Substitutions at a nanobody interface

The target is an antitoxin Xre/MbcA/ParS-like toxin-binding domain-containing protein from the Parcubacteria group.

Target sequence: MSVNVAVWDAVQDTLGVDITAALITGQARICKARAKFFEYDADPQNAPVEVIKRFNFVTKIVFLLEGSYNDFGIQRWFLRKRAQLDDASPLEILKGDWDPQDPEPQKVLKLAKETYGGQSAT

Starting nanobody, numbered sequentially along the chain: EVQLVESGGGLVQPGGSLRLSCTASGMISGIRGMGWYRQAPGNQRELAATIFAYDIIFYADSVKGRFTISRDKNTVYLQMNSLKPEDTAVYYCHLLKKSSDSGPYIYWGQGTQVTVSS

Predicted starting complex, target first:
Amino acid sequence: MSVNVAVWDAVQDTLGVDITAALITGQARICKARAKFFEYDADPQNAPVEVIKRFNFVTKIVFLLEGSYNDFGIQRWFLRKRAQLDDASPLEILKGDWDPQDPEPQKVLKLAKETYGGQSAT
Amino acid sequence: EVQLVESGGGLVQPGGSLRLSCTASGMISGIRGMGWYRQAPGNQRELAATIFAYDIIFYADSVKGRFTISRDKNTVYLQMNSLKPEDTAVYYCHLLKKSSDSGPYIYWGQGTQVTVSS
């Protein structure tokens, strides 16, 4: 399991440091998440396996959203509460120590897939 | 402005193979992804495979290991091996341009029928 540095930089540029850190570091508190993110950002290829797993999952979501949203819209997409997520936001589900294979993260991925291709109303 | 021309669909026996292709024409800059959705009768469209920028590839679980997506400039290919009757659907090529001032743009082809039947 590995990370592409160009992808790492692209996702960080899209989401910004704080959202990226909250999503991937496993740290629920933002100051700890930010500190850990900077540690990994110095050498992303040596980040812990769990961080790389979460990053790769987040990458798929971000790229699925790029057809519907600009960078600001993608950031807000992660922050908005959604009825489909029982009034949680994607960030609230994907914060702290989450596993991509769990049901709740998979619901977030499903919402992103439904946005891609414009299929939400048809 | 952008037009997608699909080819390669048809009738094939179970276990067989087909290769779909889709070529984009028109003013094409900023391609962020190309791929295929498929729609069986009575079902919603589902994403089958997409190749995004930086060669980030997504496969639906139902096709992973059997389908291979690739892209060469404005043309995307879907190699479909070990086809099953449940793969029967209309396959729609799509092209994603990154959202900008005028909103998101996803372009669709007219669809090509794939039928897997003995």
């Amino acid at each position: 399991m590995s990370v592409n540095v160009a992808v790492w930089d692209a996702v960080q540029d899209t989401l910004g440091v704080d959202i990226t850190a909250a999503l991937i570091t496993g740290q629920a508190r933002i100051c700890k998440a930010r500190a850990k993110f900077f540690e990994y950002d110095a050498d992303p290829q040596n980040a812990p396996v769990e961080v790389i797993k979460r990053f790769n999952f987040v990458t798929k979501i971000v790229f699925l959203l790029e057809g519907s949203y600009n960078d600001f819209g993608i950031q807000r997409w992660f922050l908005r509460k959604r009825a489909q997520l029982d009034d949680a936001s994607p960030l609230e589900i994907l914060k702290g120590d989450w596993d991509p294979q769990d049901p709740e993260p998979q619901k977030v991925l499903k919402l992103a897939k439904e946005t891609y291709g414009g299929q939400s109303a048809t | 402005e952008v037009q997608l021309v699909e080819s390669g669909g048809g009738l094939v026996q179970p276990g067989g193979s087909l290769r779909l292709s889709c070529t984009a024409s028109g003013m094409i800059s900023g391609i962020r992804g190309m791929g295929w959705y498929r729609q069986a009768p009575g079902n919603q469209r589902e994403l089958a495979a997409t190749i995004f920028a930086y060669d980030i590839i997504f496969y639906a679980d139902s096709v992973k290991g059997r389908f291979t997506i690739s892209r060469d400039k404005n043309t995307v290919y879907l190699q479909m091996n070990s086809l099953k009757p449940e793969d029967t659907a209309v396959y729609y090529c799509h092209l994603l341009k990154k959202s900008s001032d005028s909103g998101p743009y996803i372009y669709w082809g007219q669809g090509t029928q794939v039928t897997v039947s003995s």

All structures and binding outcomes here are computed predictions, and none has been checked by experiment.

Q: What happens when the binder changes from F to V at position 58, in CDR2?

A: Predicted affinity rises sharply. F58 rests only against the target's K113, whereas V58 also reaches K60 and L64, and the backbone of binder Y59 gains a hydrogen bond to K113. The smaller side chain probably lets this stretch settle closer to the target's helices. This mutant becomes the best design so far.

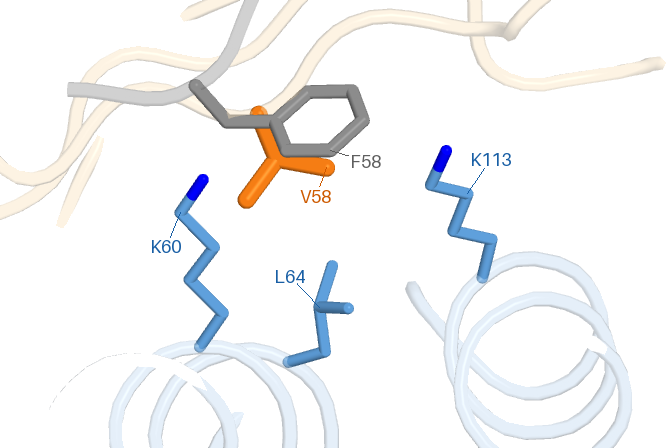
F to V at position 58 near target K60, L64 and K113, with the old side chain gray, the new one orange and target residues blue. Dashes in these pictures mark polar contacts in a single prediction; the text counts only contacts that most of the models share.

Q: How does P to S at position 104, in CDR3, compare?

A: The mutant is predicted to bind worse, so proline stays. P104 lies against target E66, G67 and S68, and serine trades that packing for a hydrogen bond to the E66 backbone. A small nonpolar surface may suit this spot better than a hydroxyl.

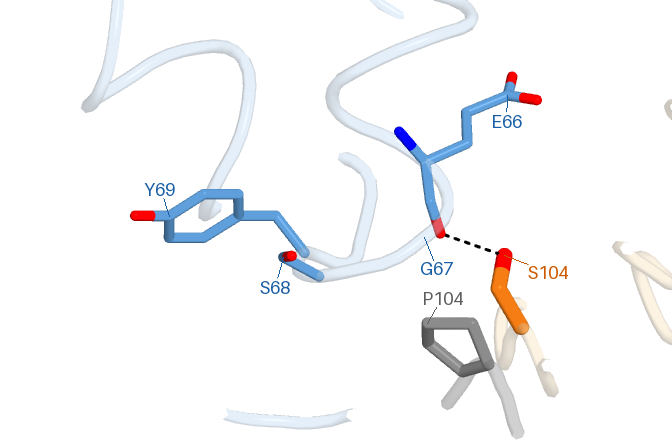
P to S at position 104, with target E66, G67, S68 and Y69.

Q: What does L to E at position 96, in CDR3, do?

A: The modelled interaction gets weaker, and the substitution is dropped. L96 touches target G67, while E96 instead forms a hydrogen bond to target Y116. Binder R32 gains contacts with F63 and E66, but binder P104 loses E66. Placing a negative charge in the interface near the target's acidic E66 probably costs more than the new bonds return.

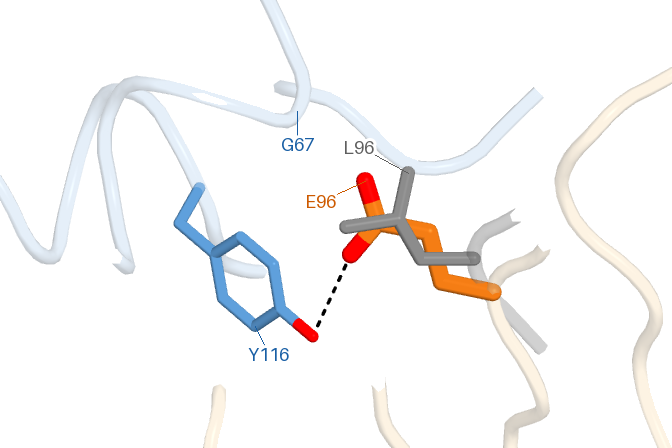
L to E at position 96, with target G67 and Y116.

Q: What follows from V to P at position 58?

A: The calculation strongly disfavors it, so valine remains. V58 sits against target K60, L64 and K113, but the proline mutant has no reliably predicted placement. Proline restricts the backbone and lacks an amide hydrogen, so it may distort this strand.

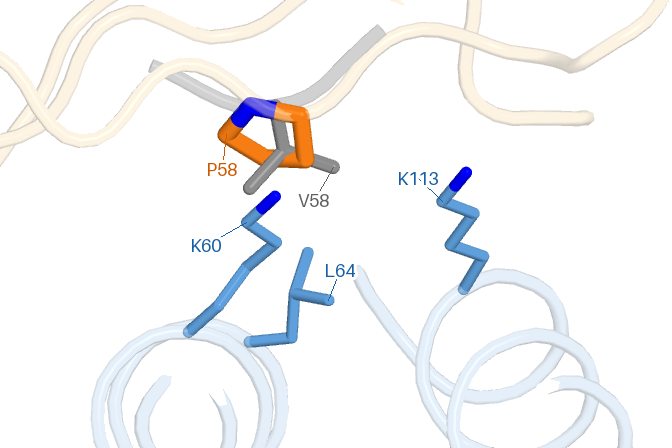
V to P at position 58, with target K60, L64 and K113.

Q: What about I to V at position 56, in CDR2?

A: Predicted affinity rises, making this the best design so far. Both side chains touch target T59, K60 and F63, so the contacts do not explain the gain. Valine is one carbon smaller and may simply fit more easily against the helix.

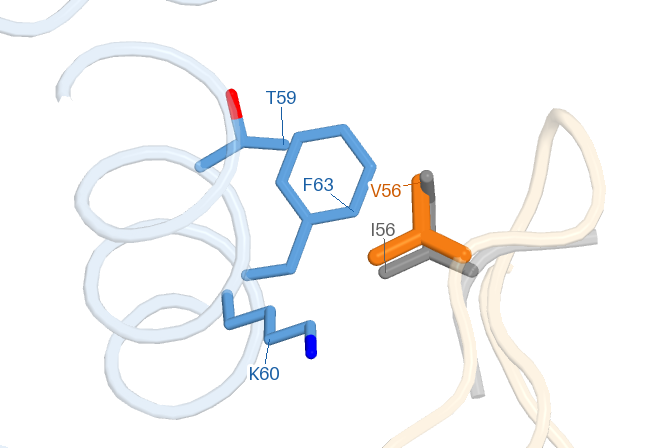
I to V at position 56, with target T59, K60 and F63.

Q: What is the effect of L to F at position 96 together with I to H at position 106, both in CDR3?

A: The modelled interaction gets much stronger. L96 touches only target G67, while F96 spreads over E66, G67 and Y116. H106 keeps isoleucine's contact with target G117 and adds G67, including a hydrogen bond to its backbone. Binder H94 loses its hydrogen bond to Y116. Glycines leave the backbone exposed, which plausibly suits flat rings, though the credit cannot be divided between the substitutions. Both carry forward in the best design so far.

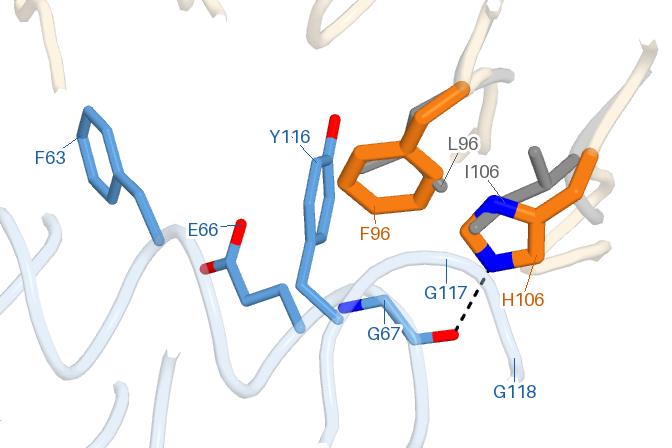
L to F at position 96 and I to H at position 106, with target F63, E66, G67, Y116, G117 and G118.

Q: How does a mutant fare with F to V at position 52, in CDR2, and H to Q at position 106?

A: It is predicted to bind far worse and is set aside. F52 spans target F63, L64 and Y116, but valine no longer reaches Y116. Q106 gives up histidine's contacts with G67 and G117 and finds no lasting partner. The binder shifts: its R32 and A53 meet F63 and its T50 bonds to Y116, while its Y37 loses Y116 and G117 and its Y54 loses A6. Either substitution, or both, could be responsible.

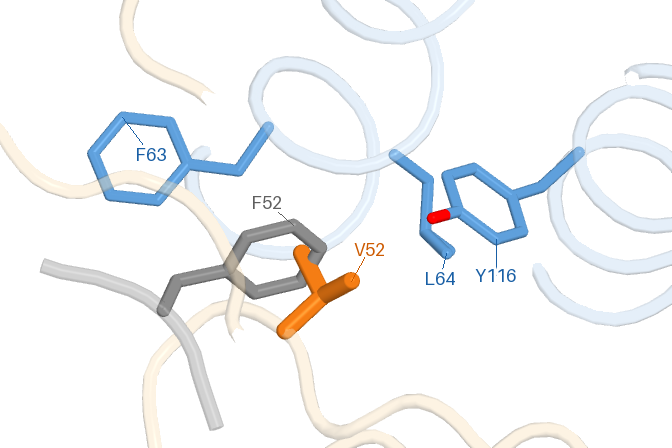
F to V at position 52, with target F63, L64 and Y116.

Q: What comes of T to D at position 50 with F to M at position 52, both in CDR2?

A: Predicted affinity falls steeply, and neither is kept. D50 retains threonine's contact with target Y116 and adds a hydrogen bond to it, while M52 touches F63, L64 and Y116 as phenylalanine does. Yet the binder moves, again gaining contact with F63 through R32 and A53 and losing Y37's and Y54's contacts with Y116, G117 and A6. A buried charge or the missing ring could be the cause.

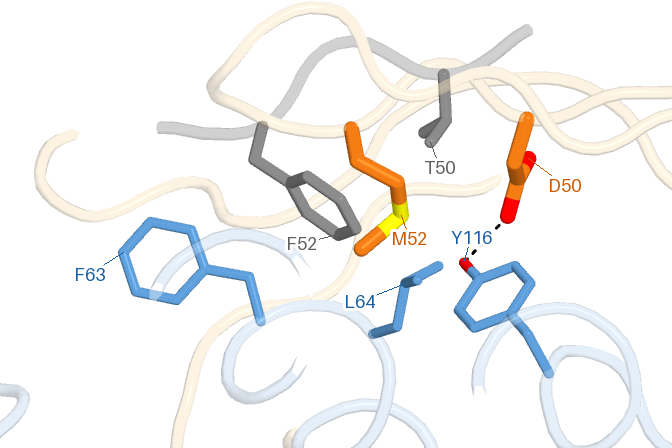
T to D at position 50 and F to M at position 52, with target F63, L64 and Y116.

Q: What if Y to K at position 54, in CDR2, accompanies F to S at position 96?

A: The pair is heavily disfavored by the calculation and is discarded. Y54 covers target A6, V7 and F63, and F96 covers E66, G67 and Y116. With both rings gone, the model cannot place the binder with confidence. Lost nonpolar packing is a likely reason, but the two effects cannot be separated.

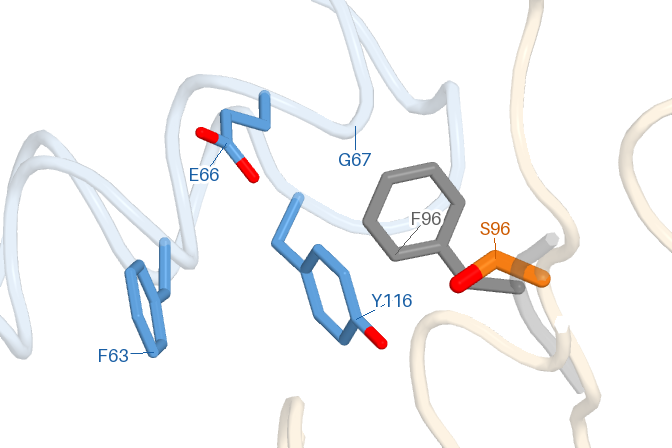
F to S at position 96, laid onto the earlier design's pose, with target F63, E66, G67 and Y116.

Q: What does F to Y at position 96 do?

A: Predicted affinity falls, so phenylalanine stays. Tyrosine keeps the contacts with target E66, G67 and Y116 and even adds a hydrogen bond to the E66 backbone. The contacts alone do not account for the loss; the hydroxyl may crowd the site or be costly to remove from water.

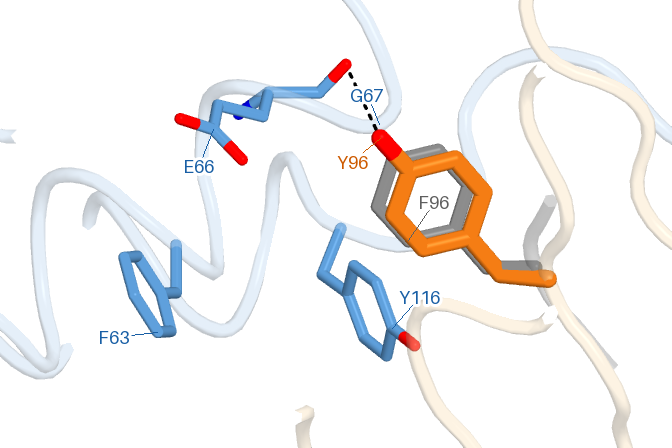
F to Y at position 96, with target F63, E66, G67 and Y116.

Q: How does H to W at position 94, in CDR3, turn out?

A: The mutant is predicted to bind much worse and is not retained. H94 lies against target Y116, whereas tryptophan yields no dependable binding arrangement. Binder Y37, L47, T50, F52 and F96 also surround Y116, so there may be no room for a double ring.

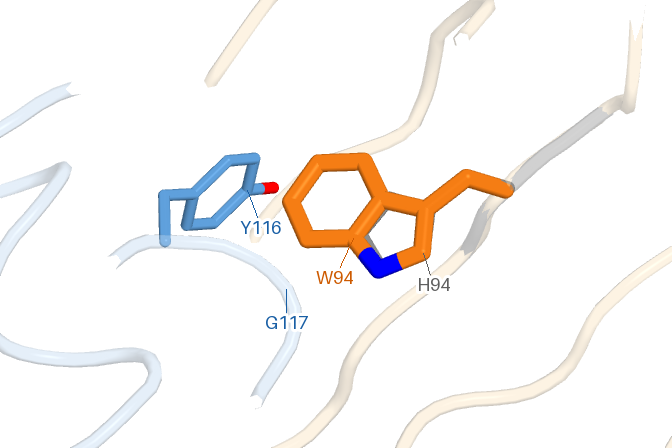
H to W at position 94, laid onto the earlier design's pose, with target Y116 and G117.

Q: What happens with V to L at position 56?

A: The modelled interaction weakens, and valine remains. Leucine touches the same target residues, T59, K60 and F63. Since valine outperforms both isoleucine and leucine, space against this helix appears limited.

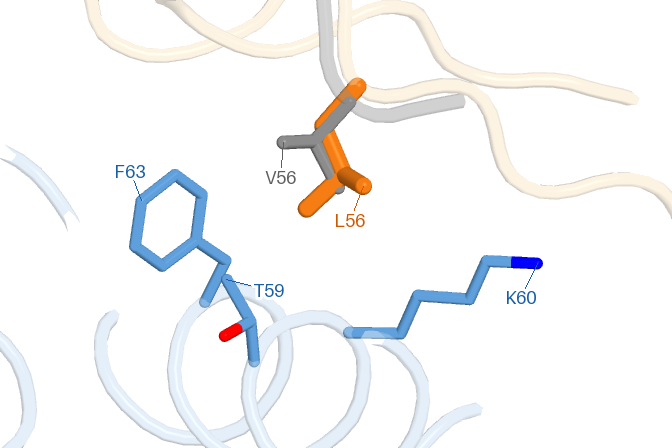
V to L at position 56, with target T59, K60 and F63.

Q: What does F to M at position 52 do by itself?

A: Predicted affinity drops sharply, so F52 stays. Methionine still meets target F63, L64 and Y116, but the binder shifts. Its R32 and A53 gain F63 and its L47 gains G117, while its Y37 loses Y116 and its Y54 loses A6 and V7. A rigid ring between F63 and Y116 seems to set the binder's position. This substitution alone could explain the earlier loss alongside D50.

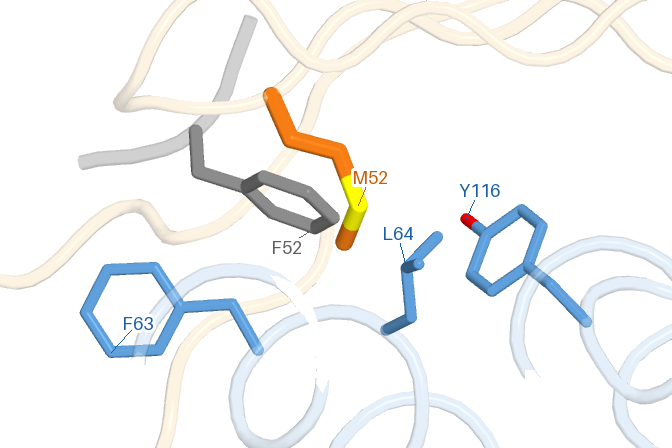
F to M at position 52, with target F63, L64 and Y116.

Q: What about Y to F at position 54?

A: Predicted affinity is about the same, and the best design so far keeps tyrosine. Either ring covers target A6, V7 and F63, suggesting that the hydroxyl contributes little on this nonpolar patch.

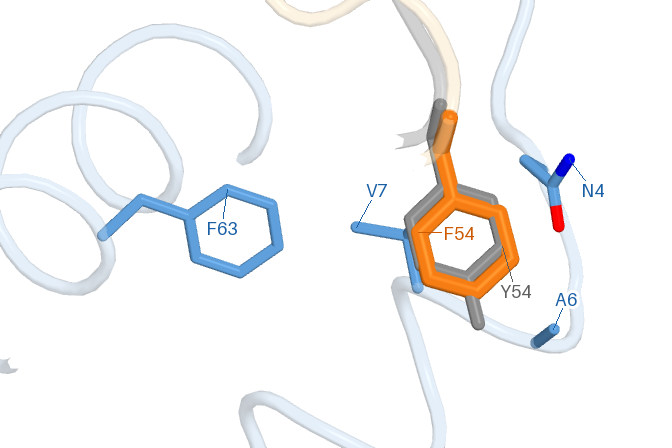
Y to F at position 54, with target N4, A6, V7 and F63.

Q: How does F to M at position 52 fare with K to R at position 98, in CDR3?

A: The modelled interaction gets far weaker, and both are dropped. K98 only grazes target E66, while R98 lies against it and forms salt bridges with E66 and D71. M52 keeps F63, L64 and Y116, but the binder shifts much as it does with M52 alone, loosening its Y37 and Y54. The salt bridges do not rescue this mutant, and the effect of R98 alone remains unknown.

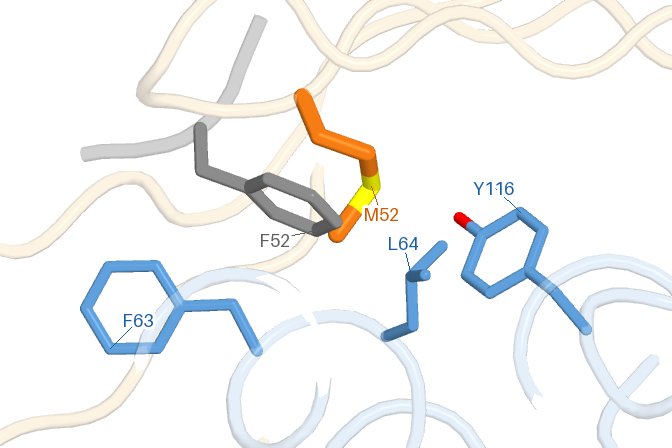
F to M at position 52, with target F63, L64 and Y116.

Q: What is the effect of P to A at position 104?

A: The calculation shows little difference, so proline is retained. Both residues touch target G67. Alongside the serine result, obtained on an earlier design, this suggests that a small nonpolar residue suffices and the proline ring is dispensable.

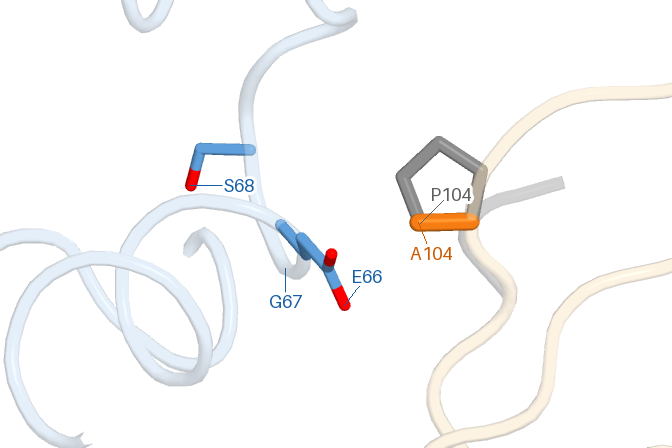
P to A at position 104, with target E66, G67 and S68.

Q: What follows from F to R at position 96?

A: Predicted affinity falls greatly, and F96 stays. Phenylalanine rests on target E66, G67 and Y116, but with arginine no trustworthy complex emerges. Although E66 offers an opposite charge, the results for glutamate, tyrosine and arginine together suggest that this site prefers a nonpolar side chain.

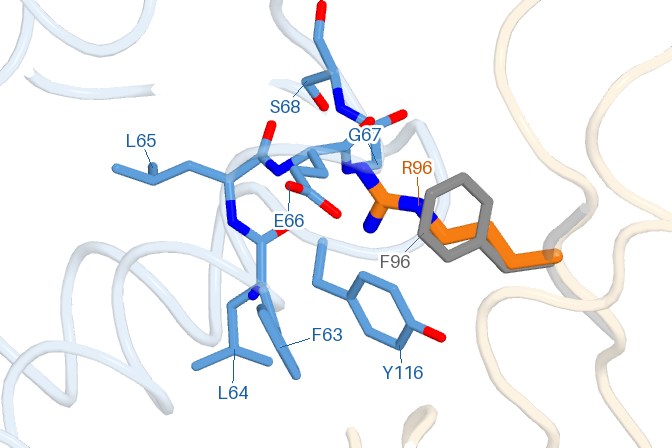
F to R at position 96, laid onto the earlier design's pose, with target F63, L64, L65, E66, G67, S68 and Y116.

Q: What does R to A at position 32, in CDR1, do?

A: The modelled interaction is essentially unchanged, and arginine is kept. Alanine loses the salt bridge to target E66 and makes no persistent contact. Binder K98 now pairs with E66, and binder P104 gains target S68, which may compensate.

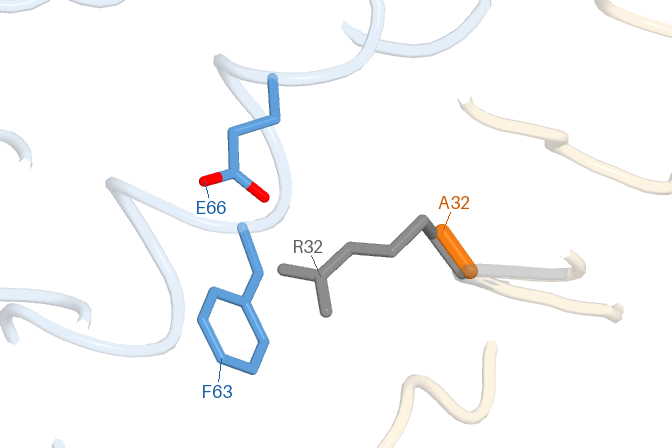
R to A at position 32, with target F63 and E66.

The best design overall carries I to V at position 56, F to V at position 58, L to F at position 96 and I to H at position 106. It is predicted to bind far better than the starting nanobody, with a confidently modelled interface.

Final sequence: EVQLVESGGGLVQPGGSLRLSCTASGMISGIRGMGWYRQAPGNQRELAATIFAYDVIVYADSVKGRFTISRDKNTVYLQMNSLKPEDTAVYYCHLFKKSSDSGPYHYWGQGTQVTVSS

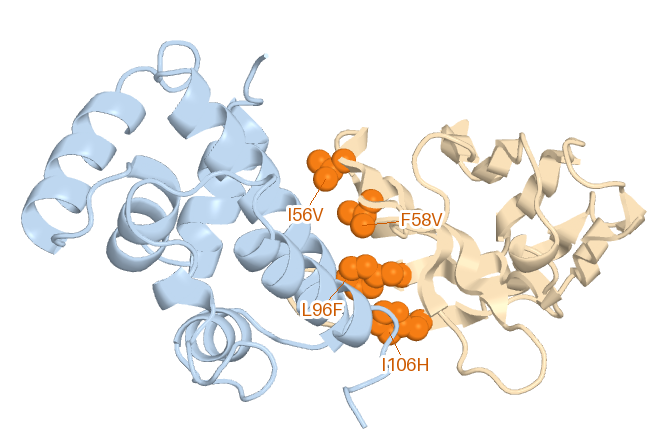
The final complex, with the target pale blue, the binder pale orange and side chains that differ from the start as orange spheres.

Against this target, the predictions favor close, mostly nonpolar packing around F63, L64, G67 and Y116. On the binder, they favor phenylalanine at 52 to span F63 and Y116, compact valines at 56 and 58 against the helices, and phenylalanine at 96 over E66, G67 and Y116. Histidine at 106 bonds to the G67 backbone, although its own contribution is not isolated. Histidine at 94 joins Y37, L47 and T50 around target Y116. Position 54 accepts tyrosine or phenylalanine, and position 104 accepts proline or alanine.

The predictions disfavor methionine at 52, larger side chains at 56, phenylalanine or proline at 58, tryptophan at 94, a charge or hydroxyl at 96, and serine at 104. The salt bridge from binder R32 appears replaceable, and an added hydrogen bond or salt bridge is no guarantee of better predicted binding when it comes with a poorer fit.